Side-chain swaps in a minibinder against a DUF5666 domain-containing protein

The target is a DUF5666 domain-containing protein from a Deltaproteobacteria bacterium.

Target sequence: MVKKFLIGWVCLFTSIFTIYPFKAFLQEELKGPFKVEGEVLFTQKGRFILSKEVKVKSLEGKELTIEGLQAARLIKIYLDNQGKIREVIILGWEI

Starting binder sequence: HHHHPGESGWERIKRIMKKILKIQIKINKKHIKENIKNITEIIKDRKKYGLSELTKKALIVEIIQTIINAILIIIQLILLKLLD

Folding the sequences together gives this model.
């Protein structure tokens, strides 16, 4: 019987999943128009809650204001583990 | 000064593996607490604002991760018993 071999592999397997838990990519591209009211971003695909520490950036990495989202044509959002937006990258602007 | 006389190489490996498993169980218990906190927050926000499809995905991910972390603890406890 290869009991020691099996124990070793199972221990390694559980170690990997403990260090690197399952994590989905919580990101999506959204088309405008966008409206910001308080902590809520209104989009065609629903309402999203903005994290207190949300960062809004251009493609070049320049930090922008939350109010600038209303001028965006296309954005990419990233959610945290609580389903709140932690980062927004503006991919395109309204004319 | 004091050594571990009579401990074989395999017994030393088992002792180290037990130590690691106990640490991993502690980490996974912490992960479960965090998963439950995140689930609670998502559900609370649903009552106020509703949920987008992406936010529903976040909820499902946290539920699945909680189940996985619980299964990992069970497996790790079984491994500890097998190493006795």
């Amino acid at each position: 019987m290869v009991k020691k071999f099996l124990i070793g592999w199972v221990c390694l397997f559980t170690s990997i999943f403990t260090i690197y838990p399952f994590k989905a990519f919580l990101q999506e591209e959204l088309k405008g128009p966008f409206k910001v009211e308080g902590e809520v971003l209104f989009t065609q695909k629903g309402r999203f809650i903005l994290s207190k520490e949300v960062k809004v950036k251009s493609l070049e990495g320049k930090e922008l204001t939350i109010e600038g989202l209303q001028a965006a044509r296309l954005i990419k959002i990233y959610l945290d583990n609580q389903g709140k937006i932690r980062e927004v990258i503006i991919l395109g602007w309204e004319i | 000064h004091h050594h571990h006389p009579g401990e074989s190489g395999w017994e030393r490996i088992k002792r180290i593996m037990k130590k690691i498993l106990k640490i991993q169980i502690k980490i996974n218990k912490k992960h479960i607490k965090e998963n439950i906190k995140n689930i609670t927050e998502i559900i609370k926000d649903r009552k106020k604002y509703g949920l987008s499809e992406l936010t529903k995905k976040a909820l499902i991910v946290e539920i699945i991760q909680t189940i996985i972390n619980a299964i990992l603890i069970i497996i790790q406890l079984i491994l500890l018993k097998l190493l006795d």

All the structures and binding outcomes here come from computation, and none has been measured.

Introduce Q to L at position 24, in the binder's first helix, and what you get is a large improvement in predicted binding. Q24 lies against the target's S15 and T18 and hydrogen-bonds to S15. Leucine gives up the bond but still covers both residues, while the binder's H31 gains a hydrogen bond to the T18 backbone. Burying an amide costs it its water, so a nonpolar side chain may simply be cheaper here. This variant becomes the parent, the best design so far, on which the next swaps are made.

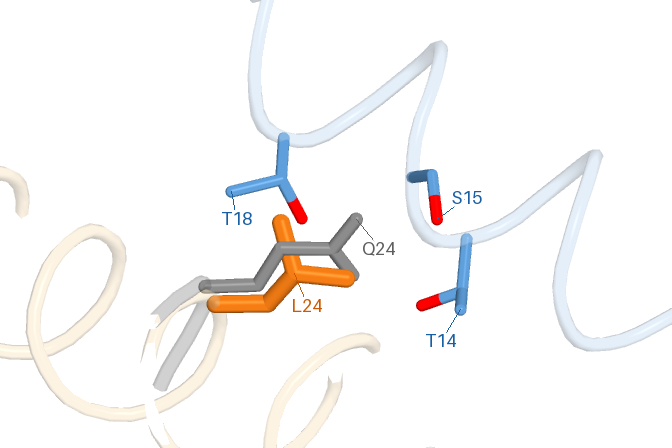
Q to L at binder position 24 near target T14, S15 and T18, with the old side chain gray, the new one orange and target residues blue. These views use one predicted model apiece and draw its polar contacts as dashes; the text counts only contacts that most of the models share.

The variant with A to G at position 58, E to S at 62 and I to L at 68 probably binds much less strongly. In the parent, these second-helix residues only graze the target, at L26, D80, N81, G83 and F22. The variant cannot be placed reliably, so there are no new contacts to read. Glycine and serine may weaken the helix, and the parent stays.

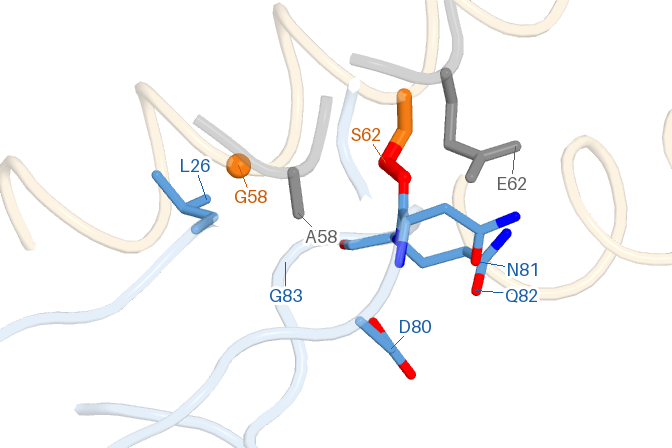
A to G at 58 and E to S at 62, with target L26, D80, N81 and G83.

For Q to F at position 76, in the second helix, the predicted effect on binding is strongly unfavorable. Q76 hydrogen-bonds to the target's T14 and T18. Phenylalanine still rests against T14 but cannot bond to either threonine, which likely explains the loss. The swap is dropped.

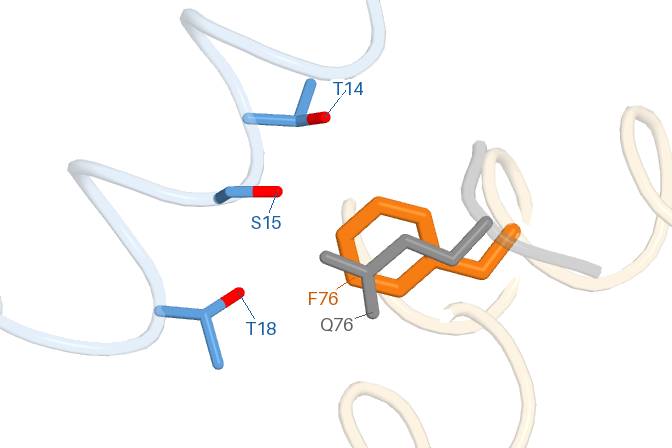
Q to F at 76, with target T14, S15 and T18.

Next come V to A at position 61 and Q to L at 76. Predicted verdict: a large loss. Alanine keeps little of valine's contact with the target's A24, and leucine touches T14 without glutamine's hydrogen bonds. Either could be responsible, though the result fits a need for polarity at 76. Neither is kept.

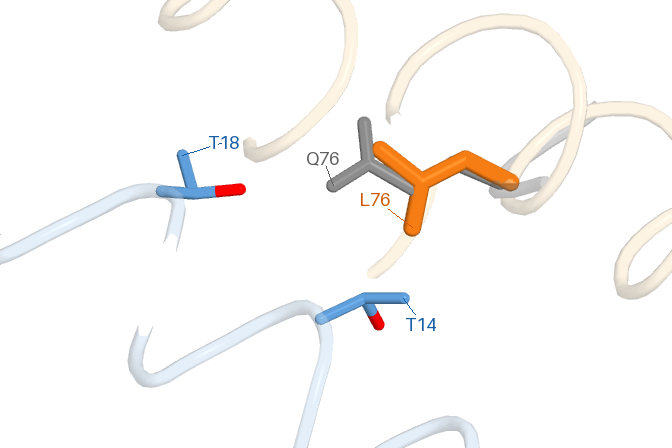
Q to L at 76, with target T14 and T18.

The modelled outcome of N to R at position 35, E to Q at 62 and Q to G at 65 is an improvement. N35 has no steady partner, whereas the longer arginine reaches from the first helix to the backbone of the target's F22. Glycine gives up Q65's hydrogen bond to that backbone and most of its contact with the P21–F22 loop, but the binder's H31 now meets P21 and its I64 meets F22. Position 62 still only brushes target N81. The loop seems to be held in a new way, though no single swap can take the credit. All three enter the parent.

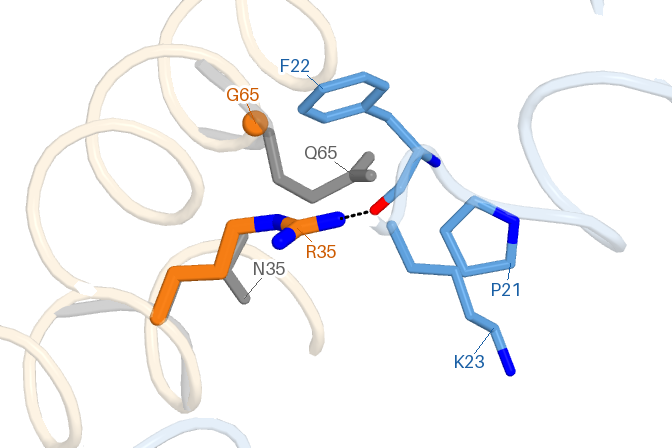
Q to G at 65 and N to R at 35, with target P21, F22 and K23.

For the variant with E to M at position 41, L to F at 54 and A to E at 58, the computed verdict is strongly detrimental. In the parent, E41 forms a salt bridge with the target's K84, and L54 sits among target L26, F48 and L79. Now the binder shifts: F54 lies against target Y78, L79, D80 and R86, M41 moves to target Q27, and E58 hardly makes contact. The binder's N38 also loses target N81 and Q82. The larger side chains may not fit the original pose, and the parent stands.

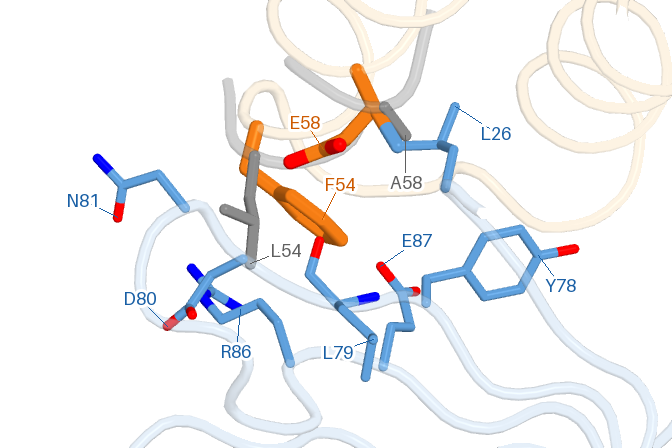
L to F at 54 and A to E at 58, with the parent laid onto the variant's pose and target L26, Y78, L79, D80 and R86 drawn.

Introduce G to L at position 65 with Q to E at 76, and predicted binding declines sharply. L65 leans on the target's F22, but the binder's I64 and I68 lose that ring. Glutamate keeps the hydrogen bond to target T18 and loses the one to T14, perhaps because it can only accept hydrogen bonds where glutamine can also donate. Both swaps are discarded.

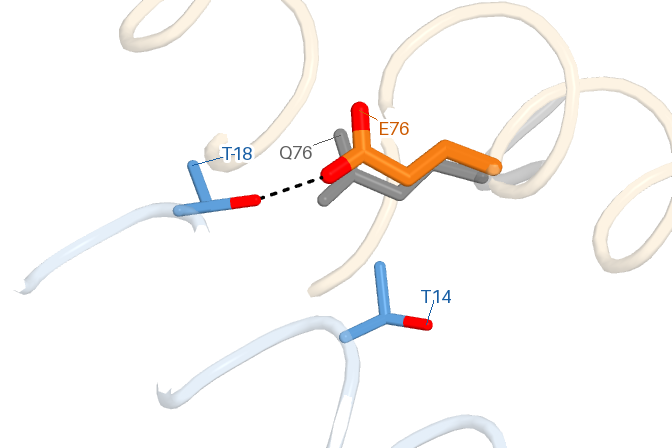
Q to E at 76, with target T14 and T18.

The variant with R to I at position 35 and T to M at 55 is expected to bind far less strongly. No trustworthy pose emerges. Isoleucine cannot supply arginine's bond to the target's F22 backbone, and methionine adds bulk where T55 skims target L79 and G83, but these explanations remain guesses. The parent is unchanged.

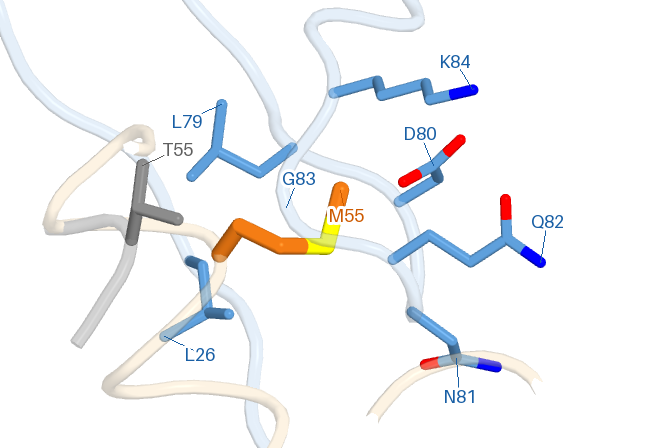
T to M at 55, with the variant laid onto the parent's pose and target L26, L79 and G83 drawn.

Taking L to F at position 24, L to P at 54 and Q to A at 62 together, the computed call is strongly unfavorable. F24 covers the target's S15 and T18 as leucine does, and A62 loses only a faint touch on target N81. P54 keeps target F48 but lets go of L26 and L79. That thinner hydrophobic contact is a plausible cause, and the set is rejected.

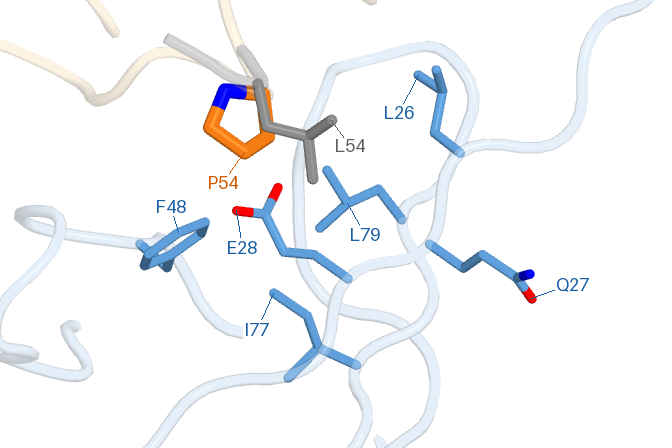
L to P at 54, with target L26, F48 and L79.

Now take L to H at position 24, D to G at 45 and L to P at 72. Modelled verdict: a heavy loss. Histidine preserves the contacts with target S15 and T18, but G45 nearly loses target I49, and P72 retains little of leucine's hold on target T14 and F17. Proline has no backbone NH to donate, so it probably also distorts the second helix. None is carried forward.

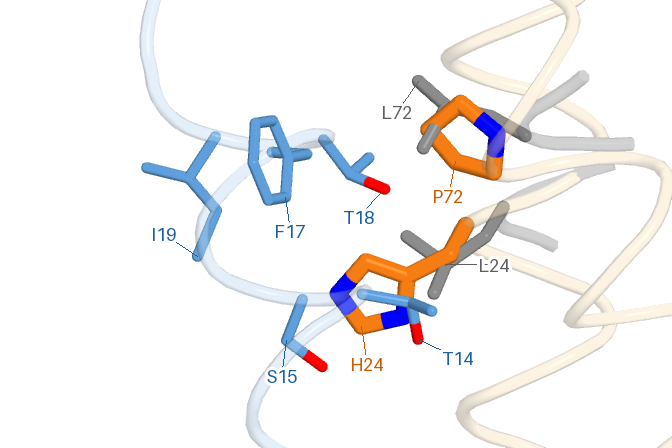
L to H at 24 and L to P at 72, with target T14, S15, F17 and T18.

The predicted outcome of R to W at position 35, E to Q at 41 and I to P at 42 is a large loss. Tryptophan rests on the target's F22 but lacks arginine's bond to its backbone. Positions 41 and 42 both keep target Q82, though the salt bridge to K84 goes. A proline within the first helix is another suspect. The parent is retained.

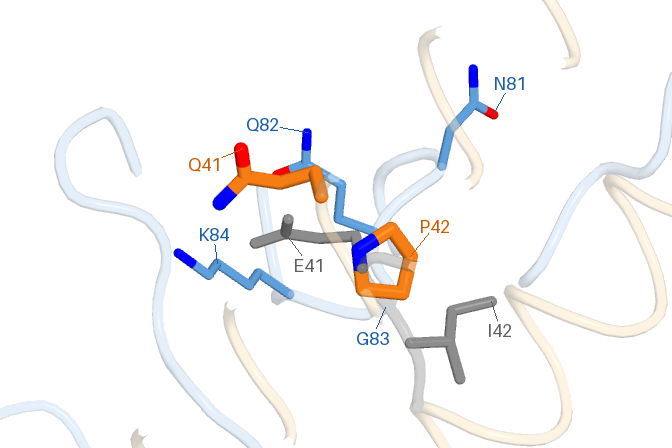
I to P at 42 and E to Q at 41, with target Q82 and K84.

For I to H at position 27, the computed verdict is inconsequential. Isoleucine sits against the target's T18, and histidine only just reaches it. This first-helix contact apparently contributes little, perhaps because other binder residues also surround T18. The parent keeps isoleucine.

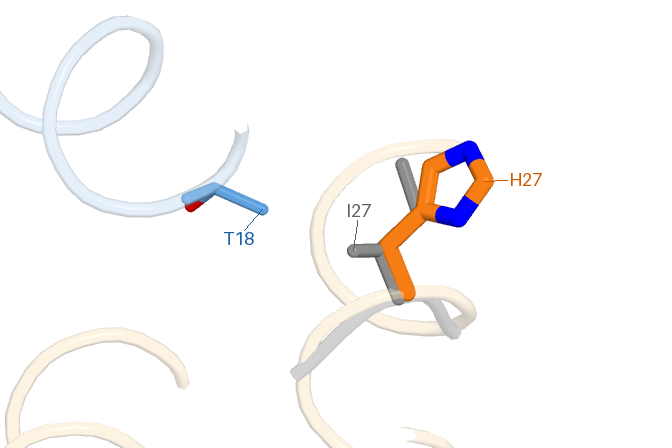
I to H at 27, with target T18.

Introduce Q to R at position 76 and the result is a steep decline in predicted binding. Arginine loses the bonds to the target's T14 and T18, merely grazing T14 and S15, and the binder's L21 and L24 lose their hold on the target helix too. Polarity alone is evidently not enough: glutamine's length and neutral amide seem to suit this spot. Q76 stays.

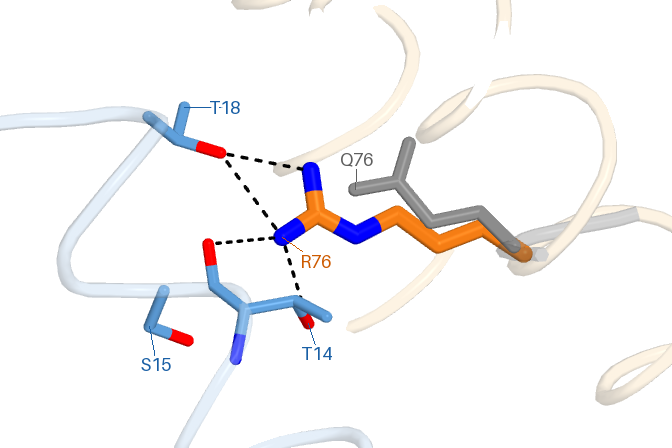
Q to R at 76, with target T14, S15 and T18.

The variant with L to D at position 21 and L to T at 83 probably binds far more weakly. L21 lies against the target's C11, while aspartate finds no stable partner. Position 83 remains marginal to target I7. The pose shifts, and the binder's H31 and R35 lose their bonds to the target backbone. A charge facing a largely nonpolar helix is the likelier culprit, though it is not tested alone. Both swaps are set aside.

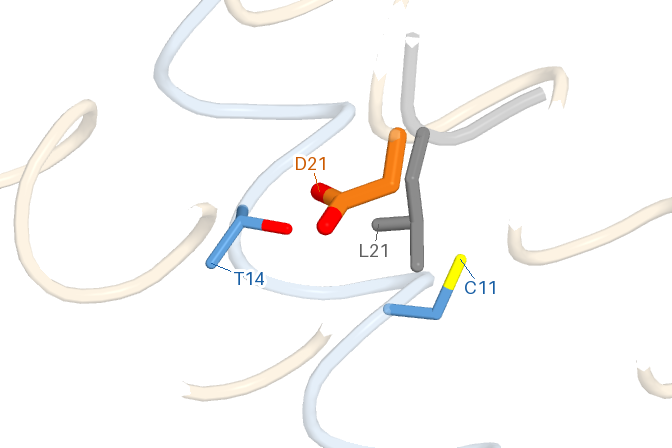
L to D at 21, with target C11 and T14.

For D to N at position 45 with Y to L at 49, late in the first helix, the predicted effect is favorable. Both positions keep contact with the target's I49, and the binder's L49 retains the backbone hydrogen bond to target R47. Tyrosine's bond to target E39 and its contact with V40 disappear, as does the salt bridge from binder E41 to target K84, while binder Q62 gains a bond to target N81. Removing a charge beside the target's nonpolar I49 may help, but the contacts do not clearly explain the gain. The pair joins the parent.

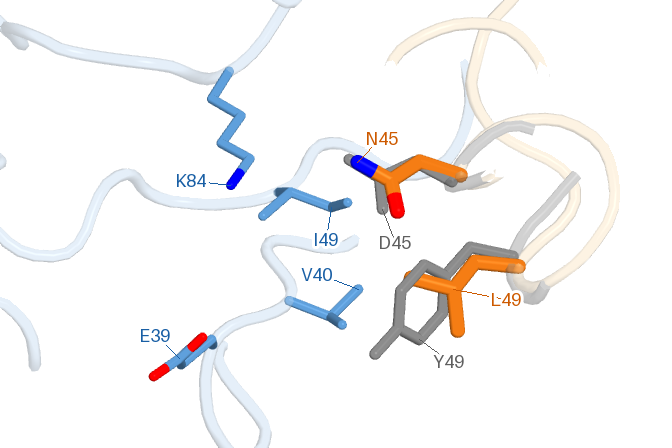
Y to L at 49 and D to N at 45, with target E39, V40, I49 and K84.

Consider E to L at position 41 with I to A at 42. Computed verdict: a large loss. Leucine keeps glutamate's contact with the target's Q82, but alanine scarcely reaches it. Lost bulk at 42 may be the cause, although lost polarity at 41 could matter too. The parent remains.

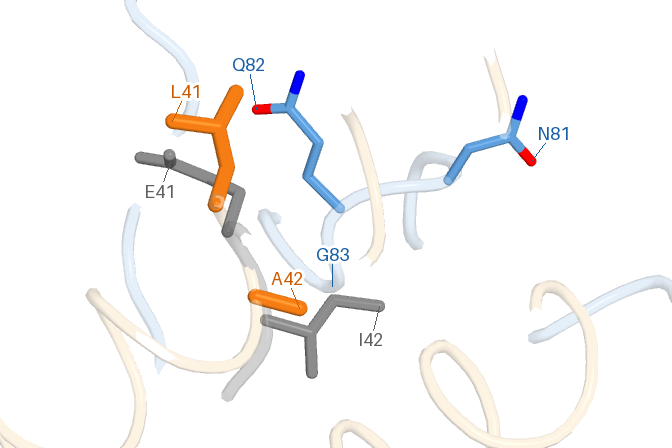
I to A at 42 and E to L at 41, with target N81, Q82 and G83.

The modelled outcome of I to W at position 75, in the second helix, is a loss. Like isoleucine, tryptophan only skirts the target's V10 and T14, so its size buys nothing. Elsewhere, binder L54 loses target F48 while the salt bridge to K84 returns. The local contacts do not explain the decline, and the swap is dropped.

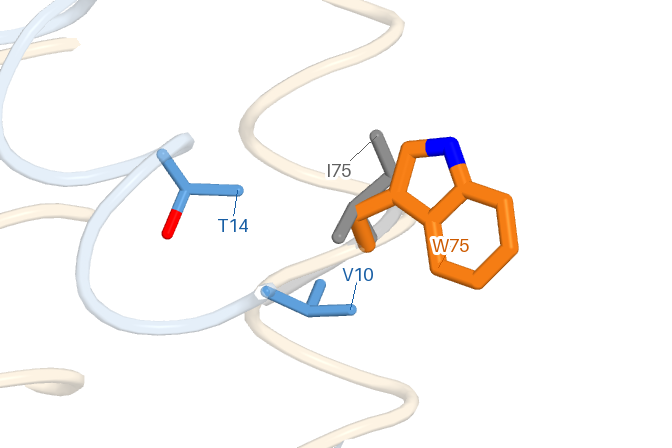
I to W at 75, with target V10 and T14.

The best design overall carries Q to L at 24, N to R at 35, D to N at 45, Y to L at 49, E to Q at 62 and Q to G at 65. It is predicted to bind far better than the start, with a confidently modelled interface.

Final binder sequence: HHHHPGESGWERIKRIMKKILKILIKINKKHIKERIKNITEIIKNRKKLGLSELTKKALIVQIIGTIINAILIIIQLILLKLLD

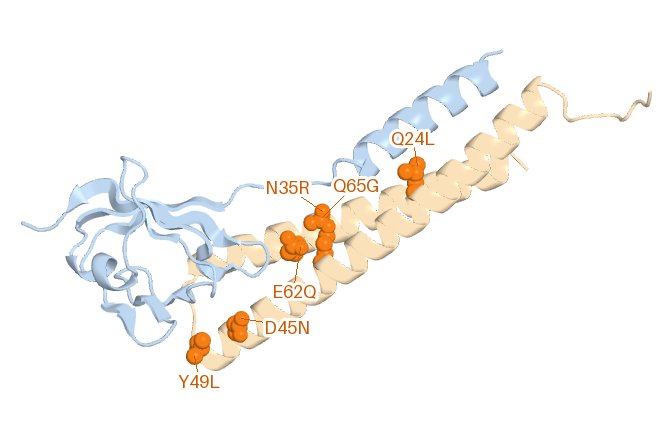
The final complex, with the target pale blue, the binder pale orange and side chains that differ from the start as orange spheres.

Along the target's helix from I7 to T18, the predictions favor nonpolar side chains, namely the binder's leucines at 21, 24, 72 and 79, together with glutamine at 76 to bond with the target's threonines. Single swaps give the clearest support to L24 and Q76, and show that 27 tolerates histidine. At the target's P21–F22 loop, the favored arrangement is arginine at 35 reaching the backbone, glycine at 65, and isoleucines at 64 and 68 against the ring. Around target F48 and I49, it is leucine at 49 and 54 with neutral asparagine at 45. At target N81 and Q82, it is amides at 38 and 62 and isoleucine at 42, while the salt bridge to K84 appears dispensable.

The predictions argue against replacing Q76 or putting tryptophan at 75. With less certainty, since these swaps come in groups, they also disfavor prolines in the helices, a charge at 21, loss of arginine at 35, a small residue at 42 and extra bulk at 54, 55 or 58.